# Substitutions in a minibinder directed at a Dabb family protein

The target is a Dabb family protein from Acidobacteriota.

Target sequence: MIRHIVLFKFNSNVTEAERAAVVAGFKAMPAAIAEIRDLEAGLNVVASPRAYDLALIVTFANRQDLERYVTHPAHLPAAQRGIDACAHIVSVDYETMH

Starting minibinder: SESMEEFWRRYKDELLSSGEYNANKVFLLLELIKALLERGASKEVREEGRKALRRLEAKDYSSWSEADREHYEELARAVRELLEENS

Modelled complex:
């Protein structure tokens, strides 16, 4: 299994409604993207100097499925919405048994 | 594929016309054209890709982190190499 984790920090001008739309866009992807084994998206609830604002966690069977996901037509609008709303985005991709 | 191409054209136009180039926007644009070229893009798409790449190469990236500049260079090189194939 490959686990894809992305952390987002929103631009200061992004409203609460726009933040929710970004989360909803990610949560809509599993219905259209068969490569997604599991998906979780959530807004940060603990303030700290190191905190990001949103986490996206996606599980794929293998590296190939992750690669297909990146440019999948149903992923692209959600990715654009996240990129447009955020000043900082960081990620990690790692192998896992689950 | 046509849906990926339509998205790329719209995204390319939005990014290049805005002039606000953060690293993640540039990376997505380069990933999209790379994927289109790998799938056997038309002559028209290849020419659009060359123009987009030239505009990105004209930008100053000295304010970006070393990691972001290195990733940009890797993606831009991959796209350039694909554009040179069968050209």
């Amino acid at each position: 299994m490959i686990r894809h984790i992305v952390l987002f920090k929103f631009n200061s001008n992004v409203t609460e409604a726009e933040r929710a739309a970004v989360v909803a866009g990610f949560k809509a992807m599993p219905a259209a993207i068969a490569e997604i084994r599991d998906l979780e998206a959530g807004l940060n609830v603990v303030a700290s100097p190191r905190a990001y604002d949103l986490a996206l966690i996606v599980t794929f069977a293998n590296r190939q499925d992750l690669e297909r996901y990146v440019t999948h037509p149903a992923h692209l609008p959600a990715a654009q919405r996240g990129i447009d709303a955020c000043a900082h985005i960081v990620s990690v991709d790692y192998e896992t048994m689950h | 594929s046509e849906s990926m191409e339509e998205f790329w054209r719209r995204y390319k136009d939005e990014l290049l016309s805005s002039g606000e180039y953060n690293a993640n926007k540039v990376f997505l644009l380069l990933e999209l054209i790379k994927a289109l070229l790998e799938r056997g893009a038309s002559k028209e798409v290849r020419e659009e890709g060359r123009k987009a790449l030239r505009r990105l190469e004209a930008k100053d990236y000295s304010s970006w982190s070393e990691a972001d500049r290195e990733h940009y260079e890797e993606l831009a090189r991959a796209v350039r190499e694909l554009l040179e194939e069968n050209s």

Every structure and binding outcome described here is computed rather than measured.

## M4L + L28F

The binder's M4, in helix 1, rests against target T71 and L76, while L28, in helix 2, meets target I83. With M4L + L28F, predicted affinity falls far below that of the starting design, which remains the parent sequence. No reliable complex emerges. A branched leucine or a bulky ring may fit these hydrophobic contacts poorly, but the two effects cannot be separated.

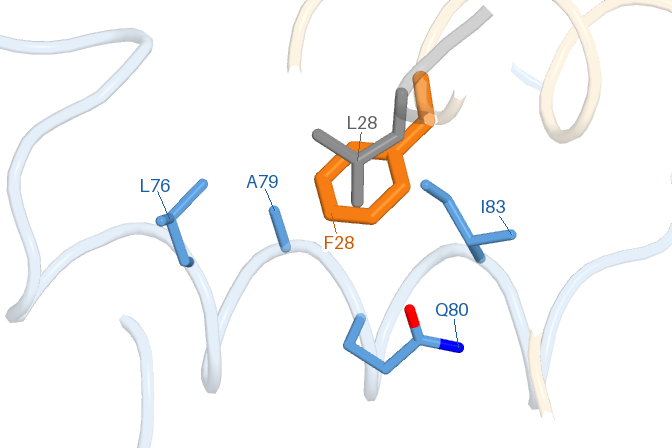
L28F near target L76, A79, Q80 and I83, with the old side chain in gray, the new one in orange and target residues in blue. Here and below, any dashes link polar atoms that lie close in one sampled model; some don't hold up in repeat predictions, and the text doesn't count them.

## Y11H + N22E

Y11 in the binder's first helix lies against target Q80, and the loop residue N22 grazes target I83 and C86. After Y11H + N22E, the binder is predicted to bind far more loosely, and neither substitution is kept. Its position on the target becomes uncertain. Histidine may cover Q80 less well than tyrosine, or the added charge may be unwelcome near I83.

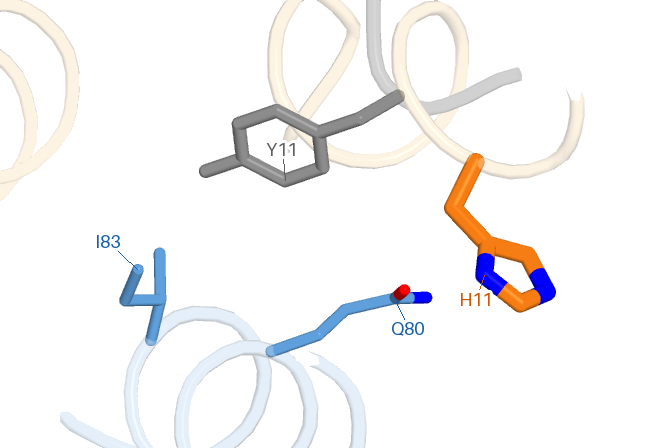
Y11H beside target Q80 and I83.

## M4Y + E14A

This design again replaces M4, the binder's contact with target T71 and L76, along with E14, which hydrogen-bonds to target Q80. Modelled binding deteriorates sharply, so the parent sequence stands. There is no dependable pose to inspect. Alanine cannot supply the side-chain hydrogen bond, and tyrosine may be too large for position 4; either could account for the loss.

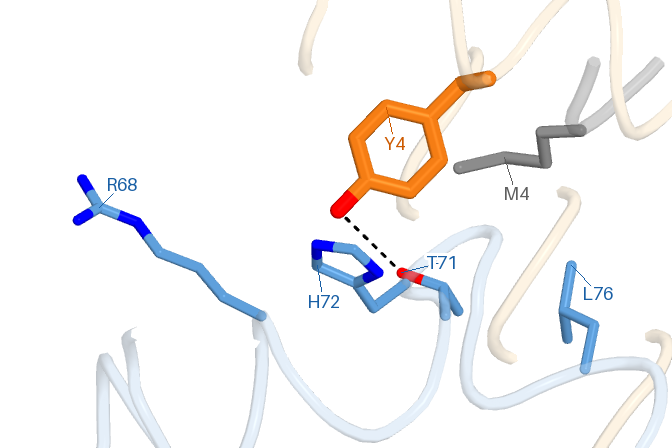
M4Y with target R68, T71, H72 and L76.

## S3A + F7L + E14K

The binder's S3 has no persistent target contact, whereas F7 packs against target L76 and Q80, and E14 bonds to that same glutamine. Together, these substitutions greatly weaken predicted binding and are discarded. The binder finds no well-defined placement. Leucine offers less surface than phenylalanine, and lysine replaces a hydrogen-bond acceptor with a donor, so the design plausibly disturbs Q80 in two ways.

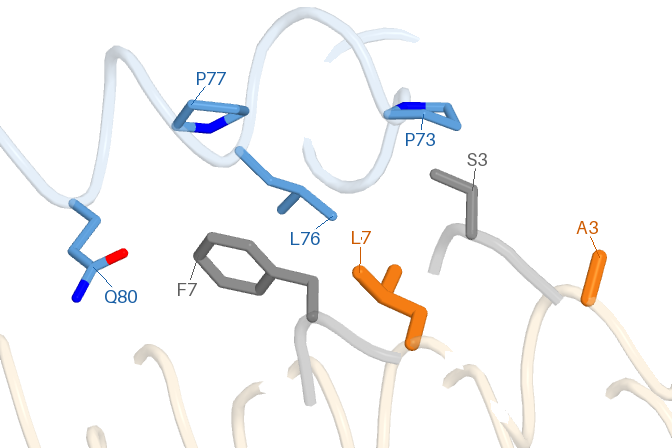
F7L and S3A laid onto the earlier design's pose, with target P73, L76, P77 and Q80.

## F7K + N24I

Here the binder exchanges F7, its ring against target L76 and Q80, and N24, which meets target I83 and I89 from helix 2. Following F7K + N24I, computed binding is much reduced, and the parent sequence is retained. No trustworthy arrangement is found. Placing a charge against L76 is probably costly, although the branched isoleucine at position 24 could also be responsible.

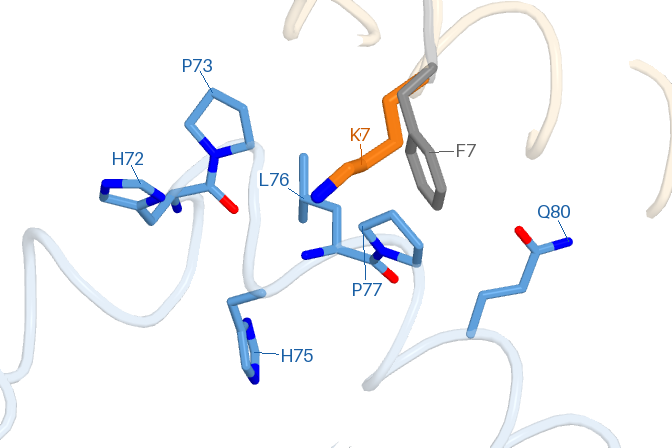
F7K superimposed on the earlier design's pose, among target H72, P73, H75, L76, P77 and Q80.

## F7L + A35L

The binder's F7, on target L76 and Q80, is replaced together with A35, a helix 2 residue lying against target T71. If both become leucine, the binder is expected to bind far worse, so the pair is dropped. The pose is again unresolved. Every replacement of F7 accompanies a large loss, suggesting that the ring matters, but none is made alone, and leucine at position 35 may crowd T71.

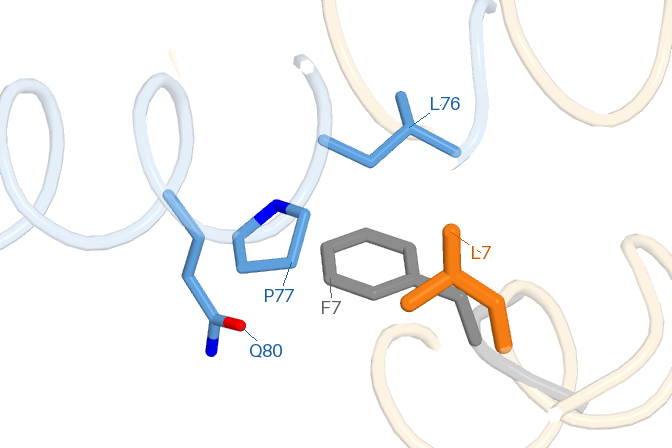
F7L placed on the earlier design's pose, beside target L76, P77 and Q80.

## L37I + E38H

Neither L37 nor E38, both in the binder's second helix, touches the target consistently. With L37I + E38H, predicted affinity improves, and this design becomes the parent sequence. The new residues also lack steady contacts, so the interface does not explain the gain. An indirect effect of altered helix packing or the removed negative charge is possible.

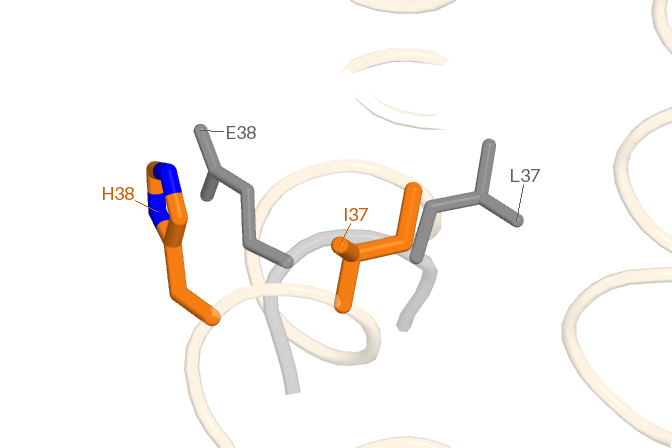
L37I and E38H, with no target residue close enough to be drawn.

## K25L

In the parent sequence, the binder's K25 lies along target I83 and forms a salt bridge with target D84. After K25L, the binder is predicted to bind much more loosely, and lysine is retained. No convincing complex remains. Leucine preserves hydrocarbon surface but cannot pair with aspartate, which suggests that the lysine's charge or long reach matters in this parent sequence.

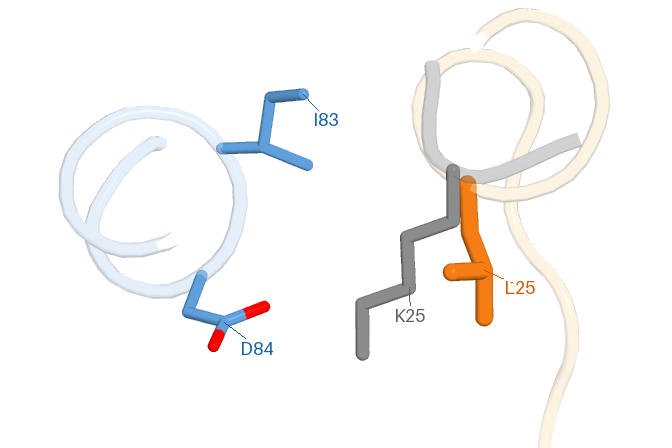
K25L laid onto the earlier design's pose, next to target I83 and D84.

## N22G + K25R + L28E

All three binder residues approach target I83: N22 brushes it, L28 packs against it, and K25 does so while pairing with target D84. Modelled binding worsens markedly, and the substitutions are not carried forward. The binder has no reliable placement. Because arginine preserves the positive charge, glutamate on a hydrophobic surface is the likelier cause, though arginine's shape or glycine's flexibility may contribute.

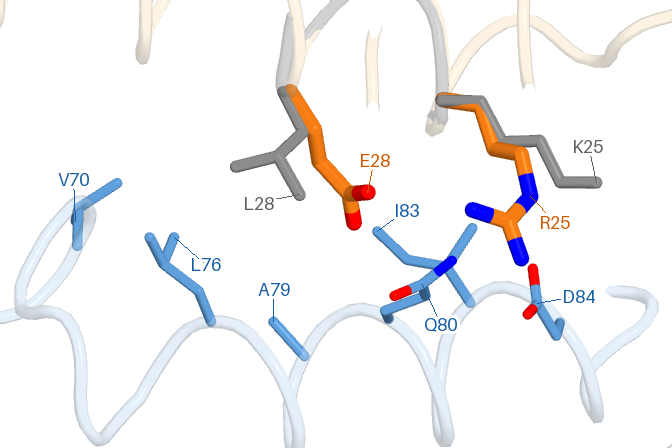
L28E and K25R overlaid on the earlier design's pose, with target V70, L76, A79, Q80, I83 and D84.

## W8F

W8, in the binder's first helix, makes no lasting contact with the target. W8F strengthens predicted binding and joins the parent sequence. Phenylalanine has no steady target contact either, leaving the gain without a direct explanation. The smaller ring may help the binder's helices settle together and so position the neighbouring F7.

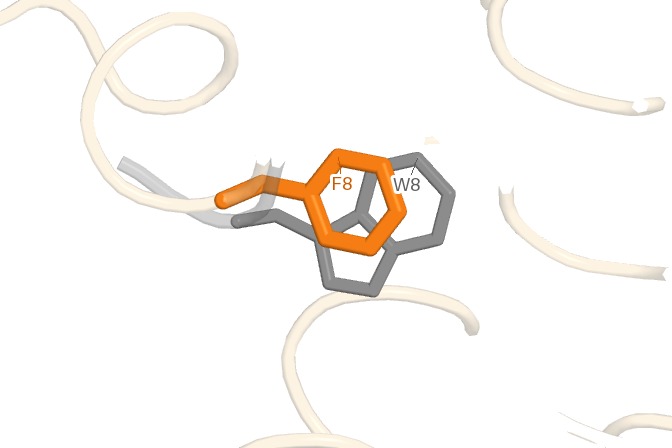
W8F, with no target residue near enough to be shown.

## R10N

The binder's R10 hydrogen-bonds to target Q80 from helix 1. Following R10N, computed binding is greatly reduced, so arginine stays. Asparagine makes no stable contact with the target. Although its amide can form hydrogen bonds, it is probably too short to reach Q80, and this single substitution ties the loss directly to position 10.

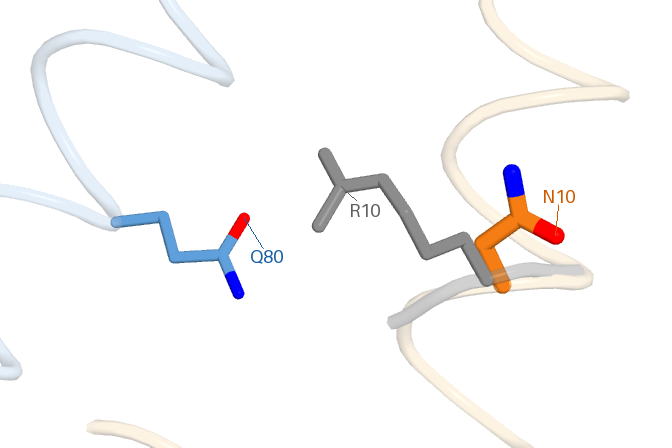
R10N and target Q80.

## M4V + S17R + L32A

In the current parent sequence, the binder's M4 touches target T71, L32 packs against target L76, and S17 has no steady contact. With all three replaced, the binder is expected to bind better, and the design becomes the new parent sequence.

V4 now meets target P73, A32 only skims L76, and R17 remains without a steady partner. The binder's L28 gains contacts with target L76, A79 and Q80, while K25 loses both I83 and its salt bridge with D84. Smaller side chains may let the binder shift and seat L28 more fully, though no single substitution can be credited. The salt bridge is evidently dispensable in this arrangement.

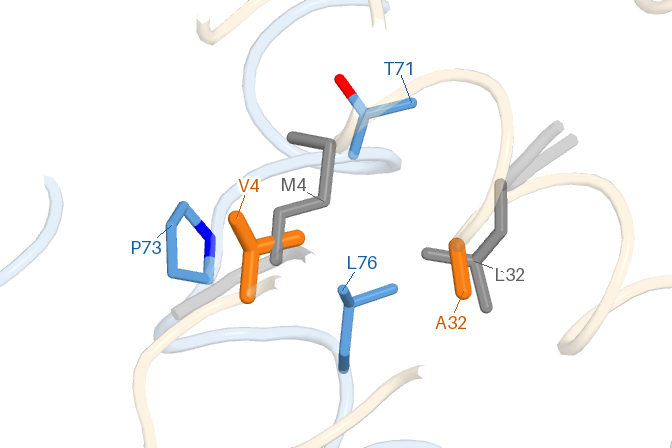
M4V and L32A with target T71, P73 and L76.

## A35Q

The binder's A35 presents only a methyl group to target T71. With A35Q, predicted affinity drops far below that of the parent sequence, and the substitution is rejected. Glutamine touches target T71 and P73, and the binder's K25 returns to target I83, yet these added contacts do not compensate. As with the earlier leucine, a larger side chain here may hold helix 2 away from its preferred position.

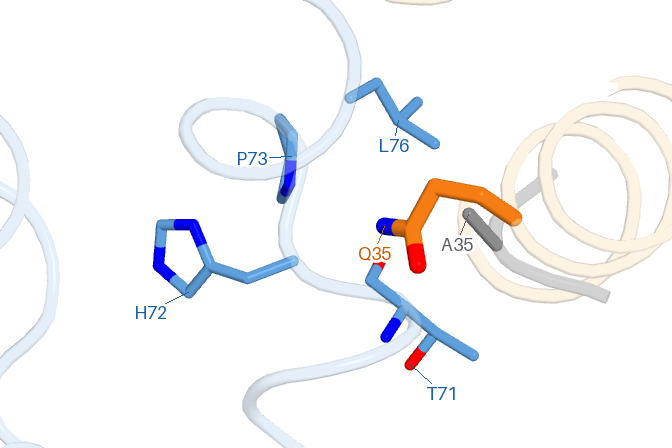
A35Q among target T71, H72, P73 and L76.

## V4M + Y11F + R39K

The binder's V4 and R39 both contact target P73, and Y11 rests on target Q80. After these substitutions, the binder is predicted to bind more loosely, leaving the parent sequence unchanged.

M4 reaches P73 and L76, and F11 stays against Q80, but K39 has no steady contact. Elsewhere, the binder's K25 recovers target I83 and the D84 salt bridge, and its E31 hydrogen-bonds to target T71. The loss of arginine's contact or tyrosine's hydroxyl may outweigh these additions, or methionine may partly reverse the earlier shift.

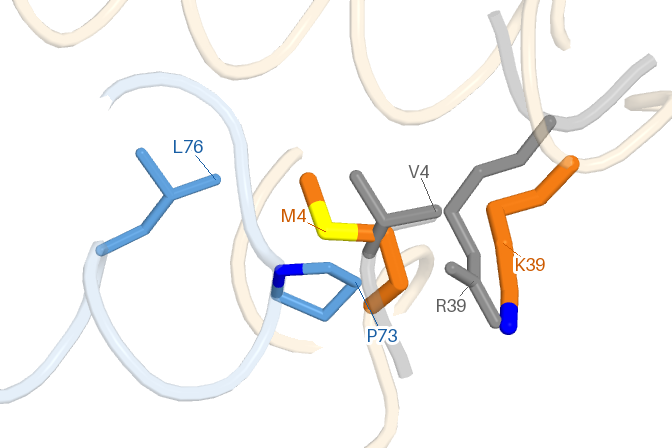
V4M and R39K near target P73 and L76.

## Y11F + L28F + H38K

The binder's Y11 meets target Q80, L28 spans target L76, A79, Q80 and I83, and H38 grazes target T71. Modelled binding deteriorates severely, and none of the substitutions is adopted.

F11 keeps its contact and K38 forms a salt bridge with target E67, but F28 no longer touches Q80. The binder's F7 loses target P77, N24 moves from target I83 to I89, and V4 gains target L76. These shifts suggest that a ring at position 28 displaces the binder, consistent with the first design. Y11F, however, also recurs only in designs predicted to be weaker.

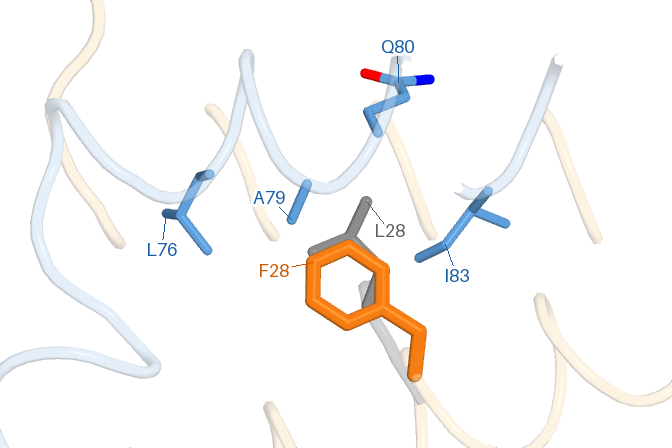
L28F against target L76, A79, Q80 and I83.

## E31Y + A35G

In helix 2 of the binder, E31 lies against target V70 and A35 against target T71. E31Y + A35G strengthens predicted binding, and both substitutions are kept. Y31 packs on V70, while G35 scarcely reaches T71. An aromatic ring probably suits valine better than a carboxylate does, and glycine may permit a closer approach, but their contributions are not isolated.

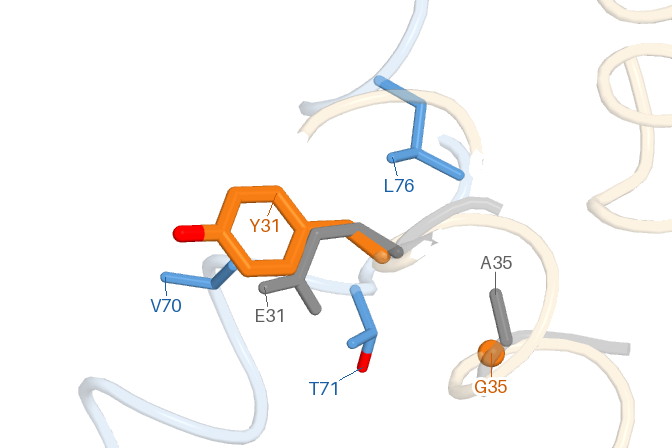
E31Y and A35G with target V70, T71 and L76.

## The resulting design and its interface

The best design carries M4V + W8F + S17R + E31Y + L32A + A35G + L37I + E38H. It is predicted to bind far better than the starting design, with a confidently modelled interface.

Final sequence: SESVEEFFRRYKDELLRSGEYNANKVFLLLYAIKGLIHRGASKEVREEGRKALRRLEAKDYSSWSEADREHYEELARAVRELLEENS

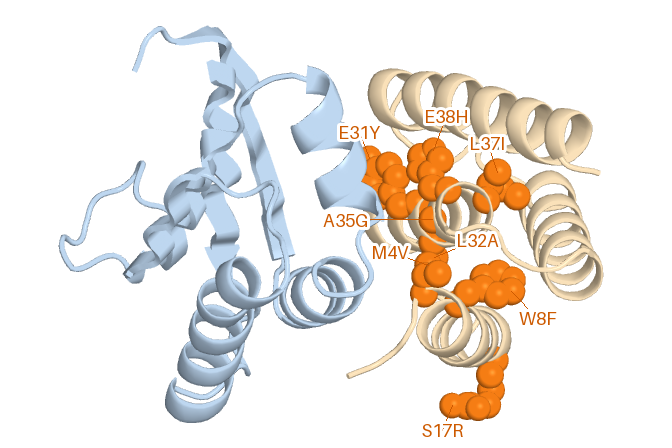
The whole final complex, with the target in pale blue, the binder in pale orange and side chains that differ from the start as orange spheres.

The predictions favor a binder that covers the target's helical surface at L76, P77, A79, Q80 and I83. Binder F7 supplies an aromatic ring and L28 a medium-sized aliphatic side chain, while N24 meets I83. Target Q80 is surrounded by Y11 and by hydrogen bonds from the long polar side chains of R10 and E14, with the clearest evidence for R10. Toward the other end, binder Y31 covers target V70, K34 lies against T71, and R39 packs on P73 while hydrogen-bonding to H72.

The predictions also favor small side chains at binder positions 4, 32 and 35, although those gains arise in combination, and phenylalanine over tryptophan at position 8. They argue against shortening R10, enlarging position 35 or placing leucine at position 25, even though the final interface lacks the salt bridge to target D84. Less directly, they discourage replacing F7, Y11 or E14, or putting a ring or a charge at position 28. Close fit around target L76 and Q80 appears to matter more than additional peripheral contacts.